Q: The target is an SSCRP protein from leotiomyceta: MHFSTASLLAVLSASAAAAEQMQINYYNDACSSYAGQVDVTWATKLYGGPDNCYNYHFGQFANIANCYEGRCLCNFFSGQNCGGNNIGQANNGGNCVQVQNAQSFACYYS

The starting binder is a nanobody: QVQLVESGGGSAQPGGSLRLSCAVSGSIDDNVFLGWFRQAPGKQRELVARIFVAFDVANYADSVKGRFTISRDNGWNTVYLQSNSLKPEDSAVYYCNVNIFDPSSNKGYNYWGQGTQVTVSS

Co-folded model of the target and the binder:
């Protein structure tokens, strides 16, 4: 009766794999040397507030390194709570966006 | 060339309503923000509400959530602000705004209307 532990491990692995919608990478150069990432998930929306806004700043540049949906976009804003100016937009194409002045971002997928 | 023409401003009593309209002319795609900002005398211009058209998602200032609703005509370049439960602190010049992201320059460009006055009596 020793197979029940293997079944529990498989269930936990499946739950973790279903979480990510896209991956944003951050860099201190023009999107060459990886410095960090944010995995955009359903849970990330809950922490980012009711309008899918996430107060976060890191590095100098960002791109969408992986999109697991048909279309992914992230808008970066100079203010908190997605206020201020839209200073850059990342998309499925992996374009490199300057984010040194960003205080928040919002991401969308479909 | 994008041009913006606001209408629907005027006077209201506290608790009243106004509907602002903005006609957006010119060629724009769906990778735009359509929105409303306002500026009271002696204050900085502030975001009221905007829609990211590509995903039809609205964003509101905390001071207007639950009272104001932004919308647009499907297929037409007209954006509306339904302003309910108006308060004296809502008195300001309201500006229509279009922010167009240009992927070739990787920059957003702002276009502004001339503004429409909203006055809520005390």
């Amino acid at each position: 009766m020793h197979f029940s532990t293997a079944s529990l491990l498989a269930v936990l692995s499946a739950s973790a794999a279903a979480a990510e919608q896209m991956q944003i990478n951050y860099y201190n150069d023009a999107c060459s040397s990886y410095a960090g990432q944010v995995d955009v998930t359903w849970a990330t929306k809950l922490y980012g507030g009711p309008d899918n806004c996430y107060n976060y700043h890191f590095g100098q540049f960002a791109n969408i390194a992986n999109c697991y949906e048909g279309r992914c976009l992230c808008n970066f804003f100079s203010g908190q709570n997605c206020g201020g100016n839209n200073i850059g937009q990342a998309n499925n194409g992996g374009n490199c966006v300057q984010v040194q002045n960003a205080q928040s971002f919002a991401c969308y997928y479909s | 060339q994008v041009q913006l023409v606001e209408s629907g401003g005027g006077s209201a009593q506290p608790g009243g309503s106004l509907r602002l309209s903005c006609a957006v002319s010119g060629s724009i795609d769906d990778n735009v923000f359509l929105g409303w900002f306002r500026q009271a005398p002696g204050k900085q211009r502030e975001l009221v509400a905007r829609i990211f058209v590509a995903f039809d998602v609205a964003n509101y200032a905390d001071s207007v959530k639950g009272r104001f609703t932004i919308s647009r005509d499907n297929g037409w370049n007209t954006v509306y602000l339904q302003s309910n439960s108006l308060k004296p602190e809502d008195s300001a010049v309201y500006y229509c705004n279009v922010n167009i992201f240009d992927p070739s320059s990787n920059k957003g460009y702002n276009y502004w209307g001339q503004g429409t006055q909203v006055t809520v009596s005390s």

Where do they meet?

A: On target strands carrying Arg71, Leu73, Asn75, Phe77, Gln89 and Tyr108, and nearby loops including Cys82 to Asn86. Every structure and change in binding here is a computed prediction, unconfirmed by measurement. Numbering runs sequentially along each chain. Mutated residues are the binder's, their partners are the target's, and the baseline is the best design so far.

Q: Phe55 rests against Arg71, Leu73 and Tyr108 to Ser110, Val57 meets Tyr108, and Asn106 hydrogen-bonds to Asn95 and Cys96. With isoleucine, methionine and phenylalanine in their respective places, which way would binding move?

A: Sharply downward, most likely. No reliable pose emerges, so the cause is unclear.

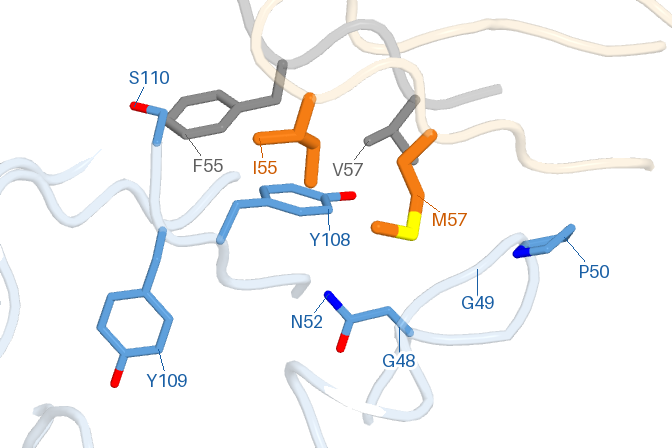
Isoleucine at 55 and methionine at 57 with target Tyr108 to Ser110; old side chains are gray, new ones orange and target residues blue. The close-ups each come from a single predicted structure, whose polar contacts are dashed; the description keeps to bonds found in a majority of the models.

Q: Phe33 lies against Asn75, Phe77 and Asn86, and Phe52 against Leu73 and Tyr108. Do arginine in place of Phe33 and leucine in place of Phe52 affect binding?

A: They seem to: it weakens greatly, and the model cannot place the binder confidently. Both flat rings may be needed to cover this partly hydrophobic patch.

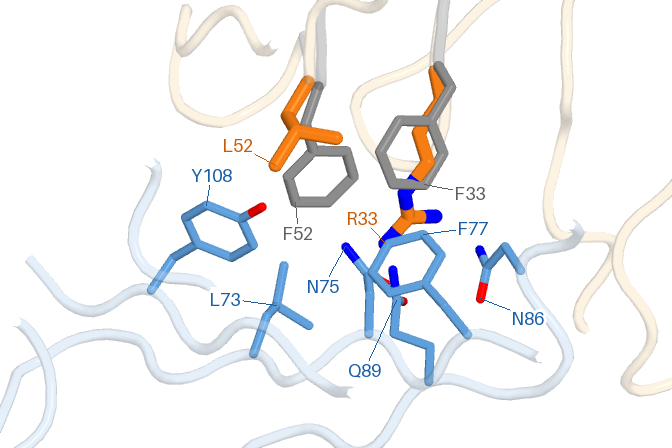
Arginine at 33 and leucine at 52, laid onto the earlier pose, with target Leu73, Phe77 and Tyr108.

Q: Asp30 forms a salt bridge with Arg71, while Arg50 leans on Phe77 and hydrogen-bonds to the Cys82 and Gly84 backbone. Does a variant with isoleucine in place of Asp30, valine in place of Phe33 and lysine in place of Arg50 retain less affinity?

A: Yes, far less is predicted, with no dependable pose. Lysine keeps the charge but lacks arginine's flat, multi-donor tip, one possible cause among several.

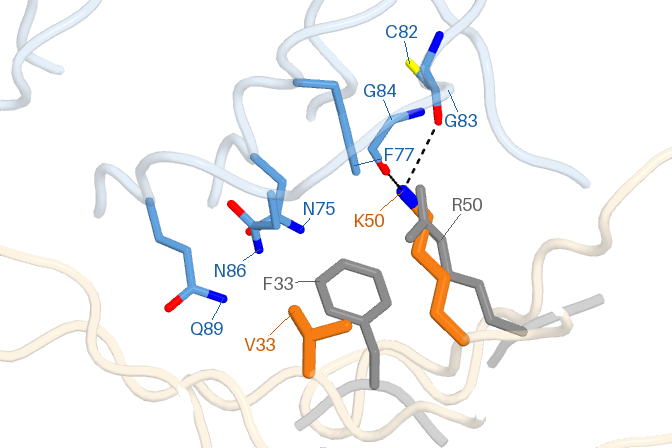
Lysine at 50 and valine at 33 with target Phe77, Cys82 and Gly84.

Q: In CDR3, Pro103 and Gly108 make no lasting contact. If the baseline acquires serine in place of Pro103 and alanine in place of Gly108, where does binding go?

A: Upward, most likely, and this becomes the baseline. Ser103 grazes Asn91 and Ala108 grazes Asn86. Such light contacts explain little; the loop may simply settle better.

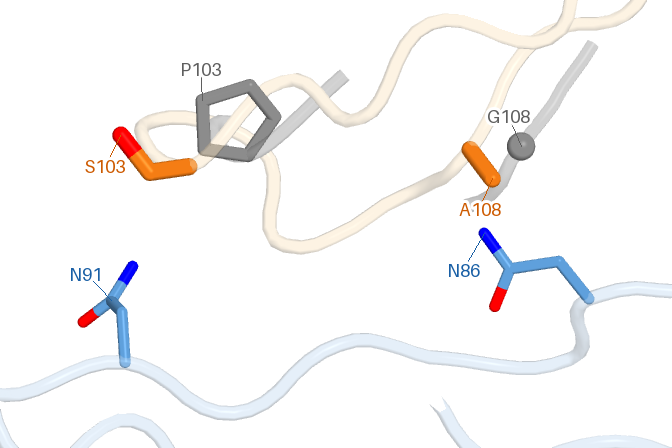
Serine at 103 and alanine at 108 with target Asn86 and Asn91.

Q: Tell me whether asparagine in place of Phe33 and threonine in place of Arg50, both neighbors of target Phe77, affect binding.

A: They seem to: it falls steeply, and the pose is uncertain. These short polar side chains probably cannot cover Phe77 or reach the loop backbone.

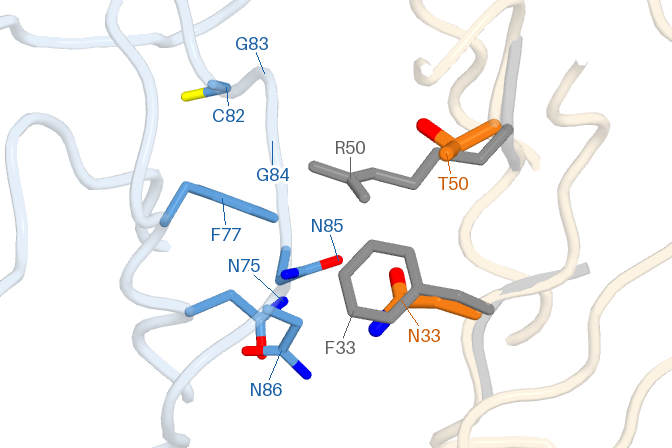
Threonine at 50 and asparagine at 33, overlaid on the earlier pose, with target Phe77 and Cys82 to Asn86.

Q: Ala54 just brushes Arg71. Does the variant with leucine in place of Ala54 retain less affinity?

A: No, it is predicted to hold more, and leucine is carried forward. It lightly touches both Arg71 and Leu73, perhaps adding a little hydrophobic cover.

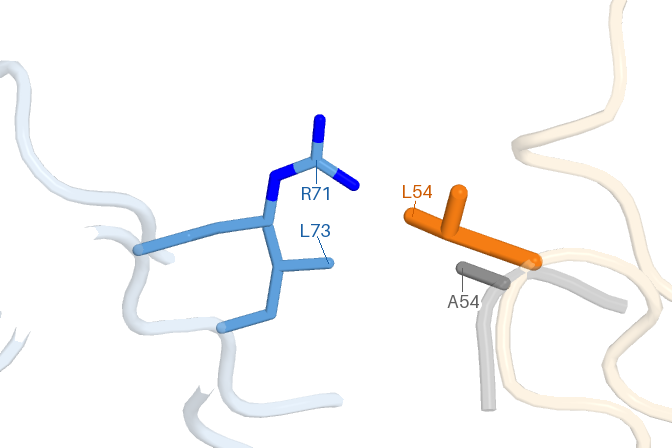
Leucine at 54 with target Arg71 and Leu73.

Q: Beside that leucine, Phe55 now rests on Tyr108 and Tyr109. How would binding move with tyrosine in place of Leu54 and valine in place of Phe55?

A: Downward, most likely. Tyr54 lies against Arg71 and Leu73 and hydrogen-bonds to Arg71 and Ser110, but Val55 keeps only Tyr108, which the binder's Val57 stops touching. The lost packing may outweigh the new bonds.

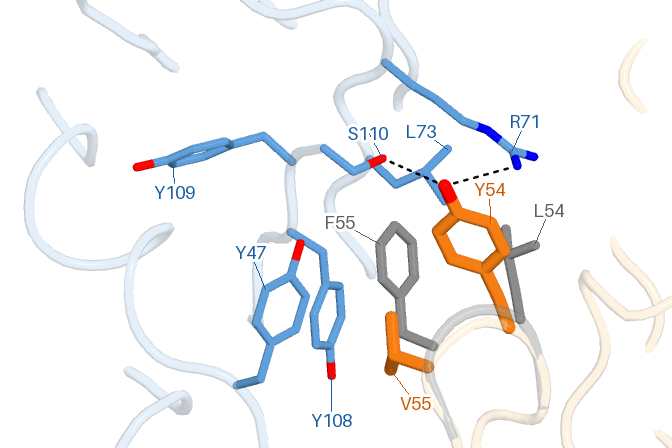
Valine at 55 and tyrosine at 54 with target Arg71, Leu73 and Tyr108 to Ser110.

Q: Asn31 hydrogen-bonds to Gln89, and the binder's Asn110 skims Asn85. Do arginine in place of Asn31 and aspartate in place of Asn110 affect binding?

A: They seem to: it weakens greatly. Arg31 bonds to Gln89 through its backbone but brings positive charge near Arg71, a plausible repulsion. Asp110 finds no stable partner.

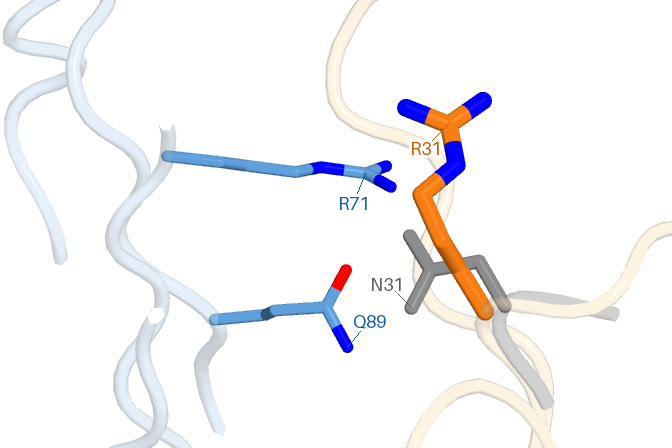
Arginine at 31 with target Arg71 and Gln89.

Q: Is affinity lower with leucine in place of Phe52, which contacts Leu73 and Tyr108, and glycine in place of Asn110, beside Asn85?

A: Yes, much lower by prediction, without a trustworthy pose. Leu52 again accompanies a large loss, suggesting the ring matters, though this mutation never appears alone.

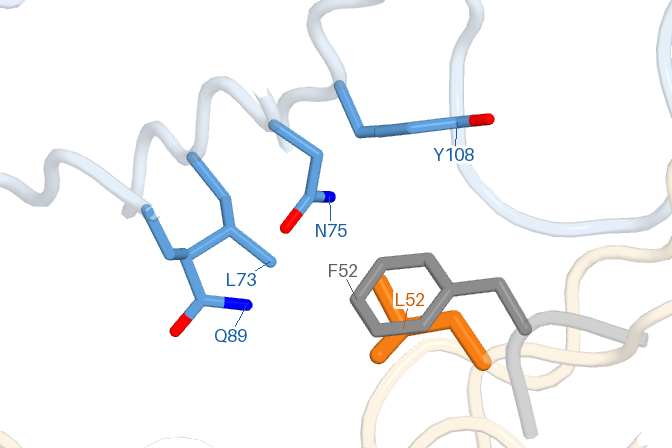
Leucine at 52 with target Leu73 and Tyr108.

Q: Suppose proline in place of Asn31, Gln89's partner, and glycine in place of Ala108, which grazes Asn86 and Ile87. Which way does binding go?

A: Far downward, most likely, with no clear pose. Proline cannot donate a hydrogen bond, and glycine may loosen CDR3.

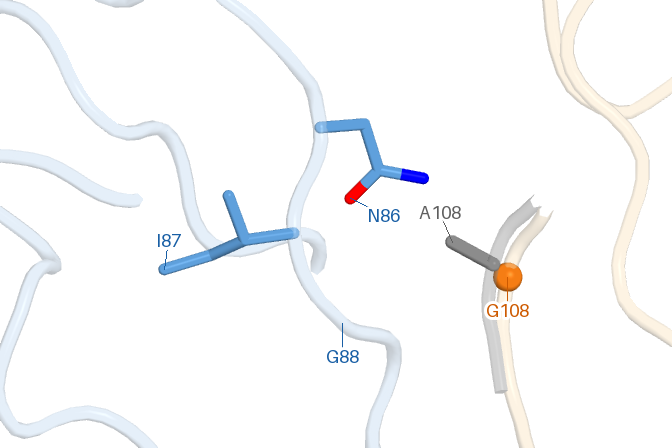
Glycine at 108, laid onto the earlier pose, with target Asn86 to Gly88.

Q: Tell me whether histidine in place of Asn31, that same Gln89 partner, affects binding by itself.

A: It seems to: binding weakens. His31 presses against Gln89 and bonds to it through its backbone, while the binder's Phe52 gains Asn75 and its Phe101 gains Val97. The extra packing apparently cannot replace asparagine's compact, hydrogen-bonding amide.

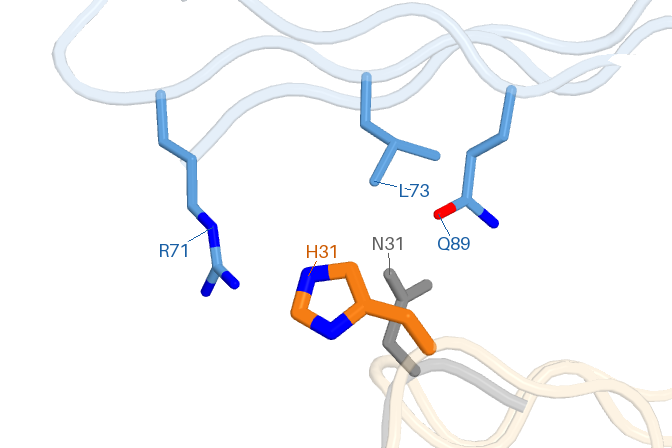
Histidine at 31 with target Arg71, Leu73 and Gln89.

Q: Ile100 and Lys107 have no persistent contacts, and Ala108 lightly meets Asn86 and Ile87. With alanine, isoleucine and glycine in their respective places, does the variant retain less affinity?

A: Yes, far less is expected. None of the new residues holds a contact, and the binder's Asn106 loses its bonds to Asn95 and Cys96. Residues that hardly meet the target may still shape the loop.

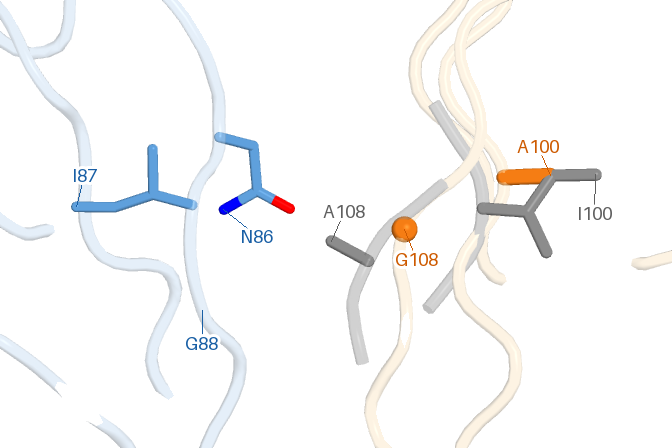
Glycine at 108 and alanine at 100 with target Asn86 to Gly88.

Q: Leu54 brushes Arg71 and Leu73. Where would binding go with asparagine in place of Leu54?

A: Sharply downward, most likely. Asn54 brushes the same residues, so contacts don't explain it. Perhaps a polar amide sheds water here without gaining a hydrogen bond.

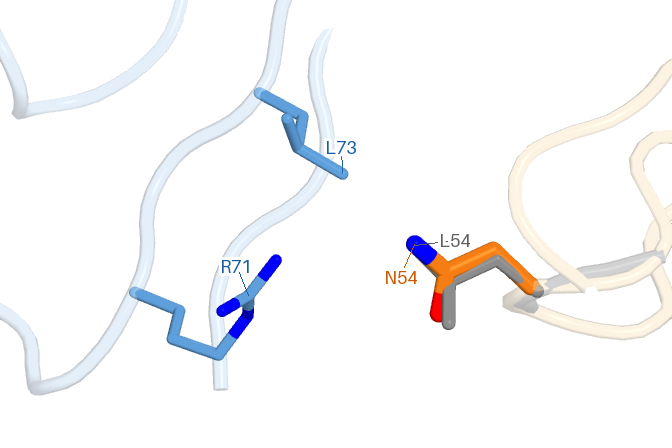
Asparagine at 54 with target Arg71 and Leu73.

Q: Phe55 rests on Tyr108 and Tyr109, Asn99 hydrogen-bonds to Asn86, and Asn106 to Asn95 and Cys96. Do asparagine in place of Phe55, valine in place of Asn99 and glycine in place of Asn106 affect binding?

A: They seem to: it improves, giving a new baseline. Asn55 sits against Leu46 and bonds to its backbone, Val99 meets Asn86, and Gly106 pairs backbone to backbone with Gln89. The binder's Phe101 also reaches Asn86, and Ser103's backbone bonds to Asn91 and Asn95, although Val57 leaves Tyr108. Both loops apparently reseat, and no single mutation can be credited.

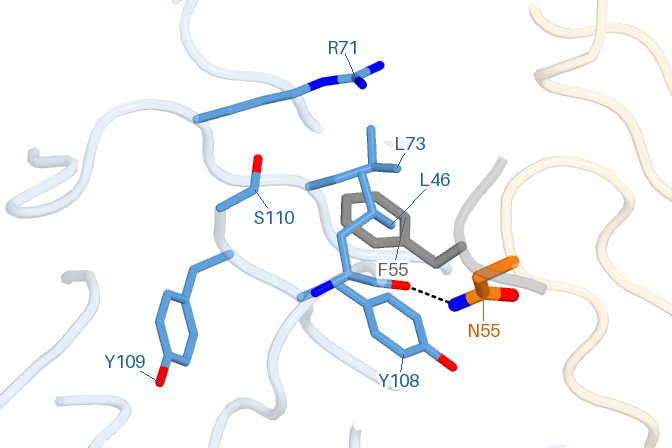
Asparagine at 55 with target Leu46, Leu73 and Tyr108.

Q: Phe33 still covers Asn75, Phe77 and Asn86, Leu54 now meets Leu46, and Asp102 has no regular partner. With leucine, glutamine and serine in their respective places, is affinity lower?

A: Yes, far lower in the prediction, which yields no convincing pose. Losing the ring at 33 or the hydrophobic side chain at 54 could each contribute.

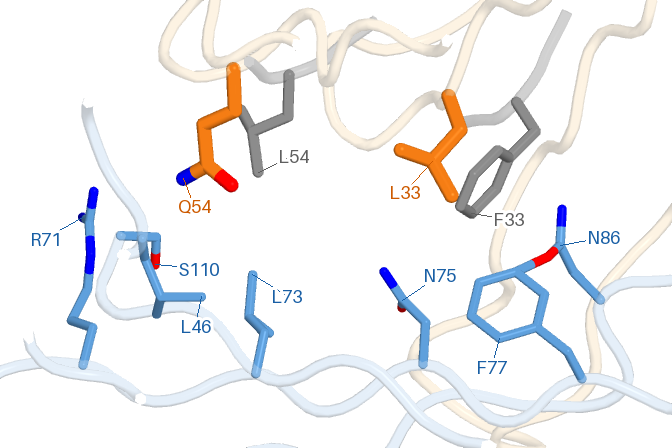
Leucine at 33 and glutamine at 54 with target Leu46, Asn75 and Phe77.

Q: Arg50 holds Phe77, Cys82 and Gly84, Ser105 skims Asn95 to Val97, and Lys107 skims Ile87. With proline, threonine and asparagine in their respective places, which way would binding move?

A: Far downward, most likely, and the pose is unresolved. Proline cannot supply arginine's hydrogen bonds and may distort its strand, though the other mutations could contribute.

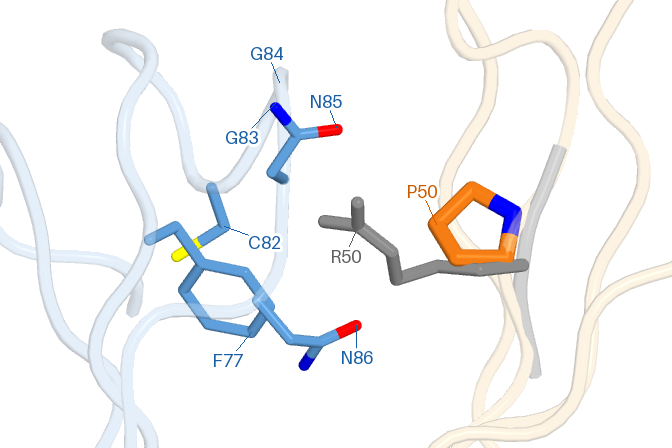
Proline at 50, overlaid on the earlier pose, with target Phe77, Cys82 and Gly84.

Q: Which design comes out best?

A: The one combining Leu54, Asn55, Val99, Ser103, Gly106 and Ala108. It is predicted to bind far better than the start, with a confidently modelled interface.

Its sequence is: QVQLVESGGGSAQPGGSLRLSCAVSGSIDDNVFLGWFRQAPGKQRELVARIFVLNDVANYADSVKGRFTISRDNGWNTVYLQSNSLKPEDSAVYYCNVVIFDSSSGKAYNYWGQGTQVTVSS

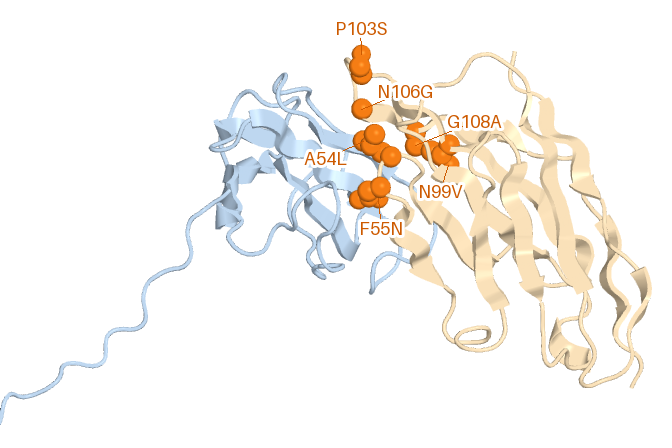
The final complex, with the target pale blue, the binder pale orange and side chains that differ from the start as orange spheres.

Q: What does this target want from a binder?

A: The predictions favor aromatic rings at binder positions 33 and 52, over target Phe77, Leu73 and Tyr108, and arginine at 50 to reach the Cys82 and Gly84 backbone, though these were only changed alongside other mutations. Single mutations support a compact amide at 31 for Gln89 and hydrophobic leucine at 54, which ends up against Leu46.

As a group, Asn55, Val99 and Gly106 are favored too. In that arrangement, the binder's Val99, Phe101 and Ala108 gather around target Asn86, while the backbone at 103 and 106 bonds to Asn91, Asn95 and Gln89.

The predictions argue against positive charge near target Arg71, a polar amide at 54, glycine at binder position 108, and giving up the rings at 33 and 52 or the arginine at 50.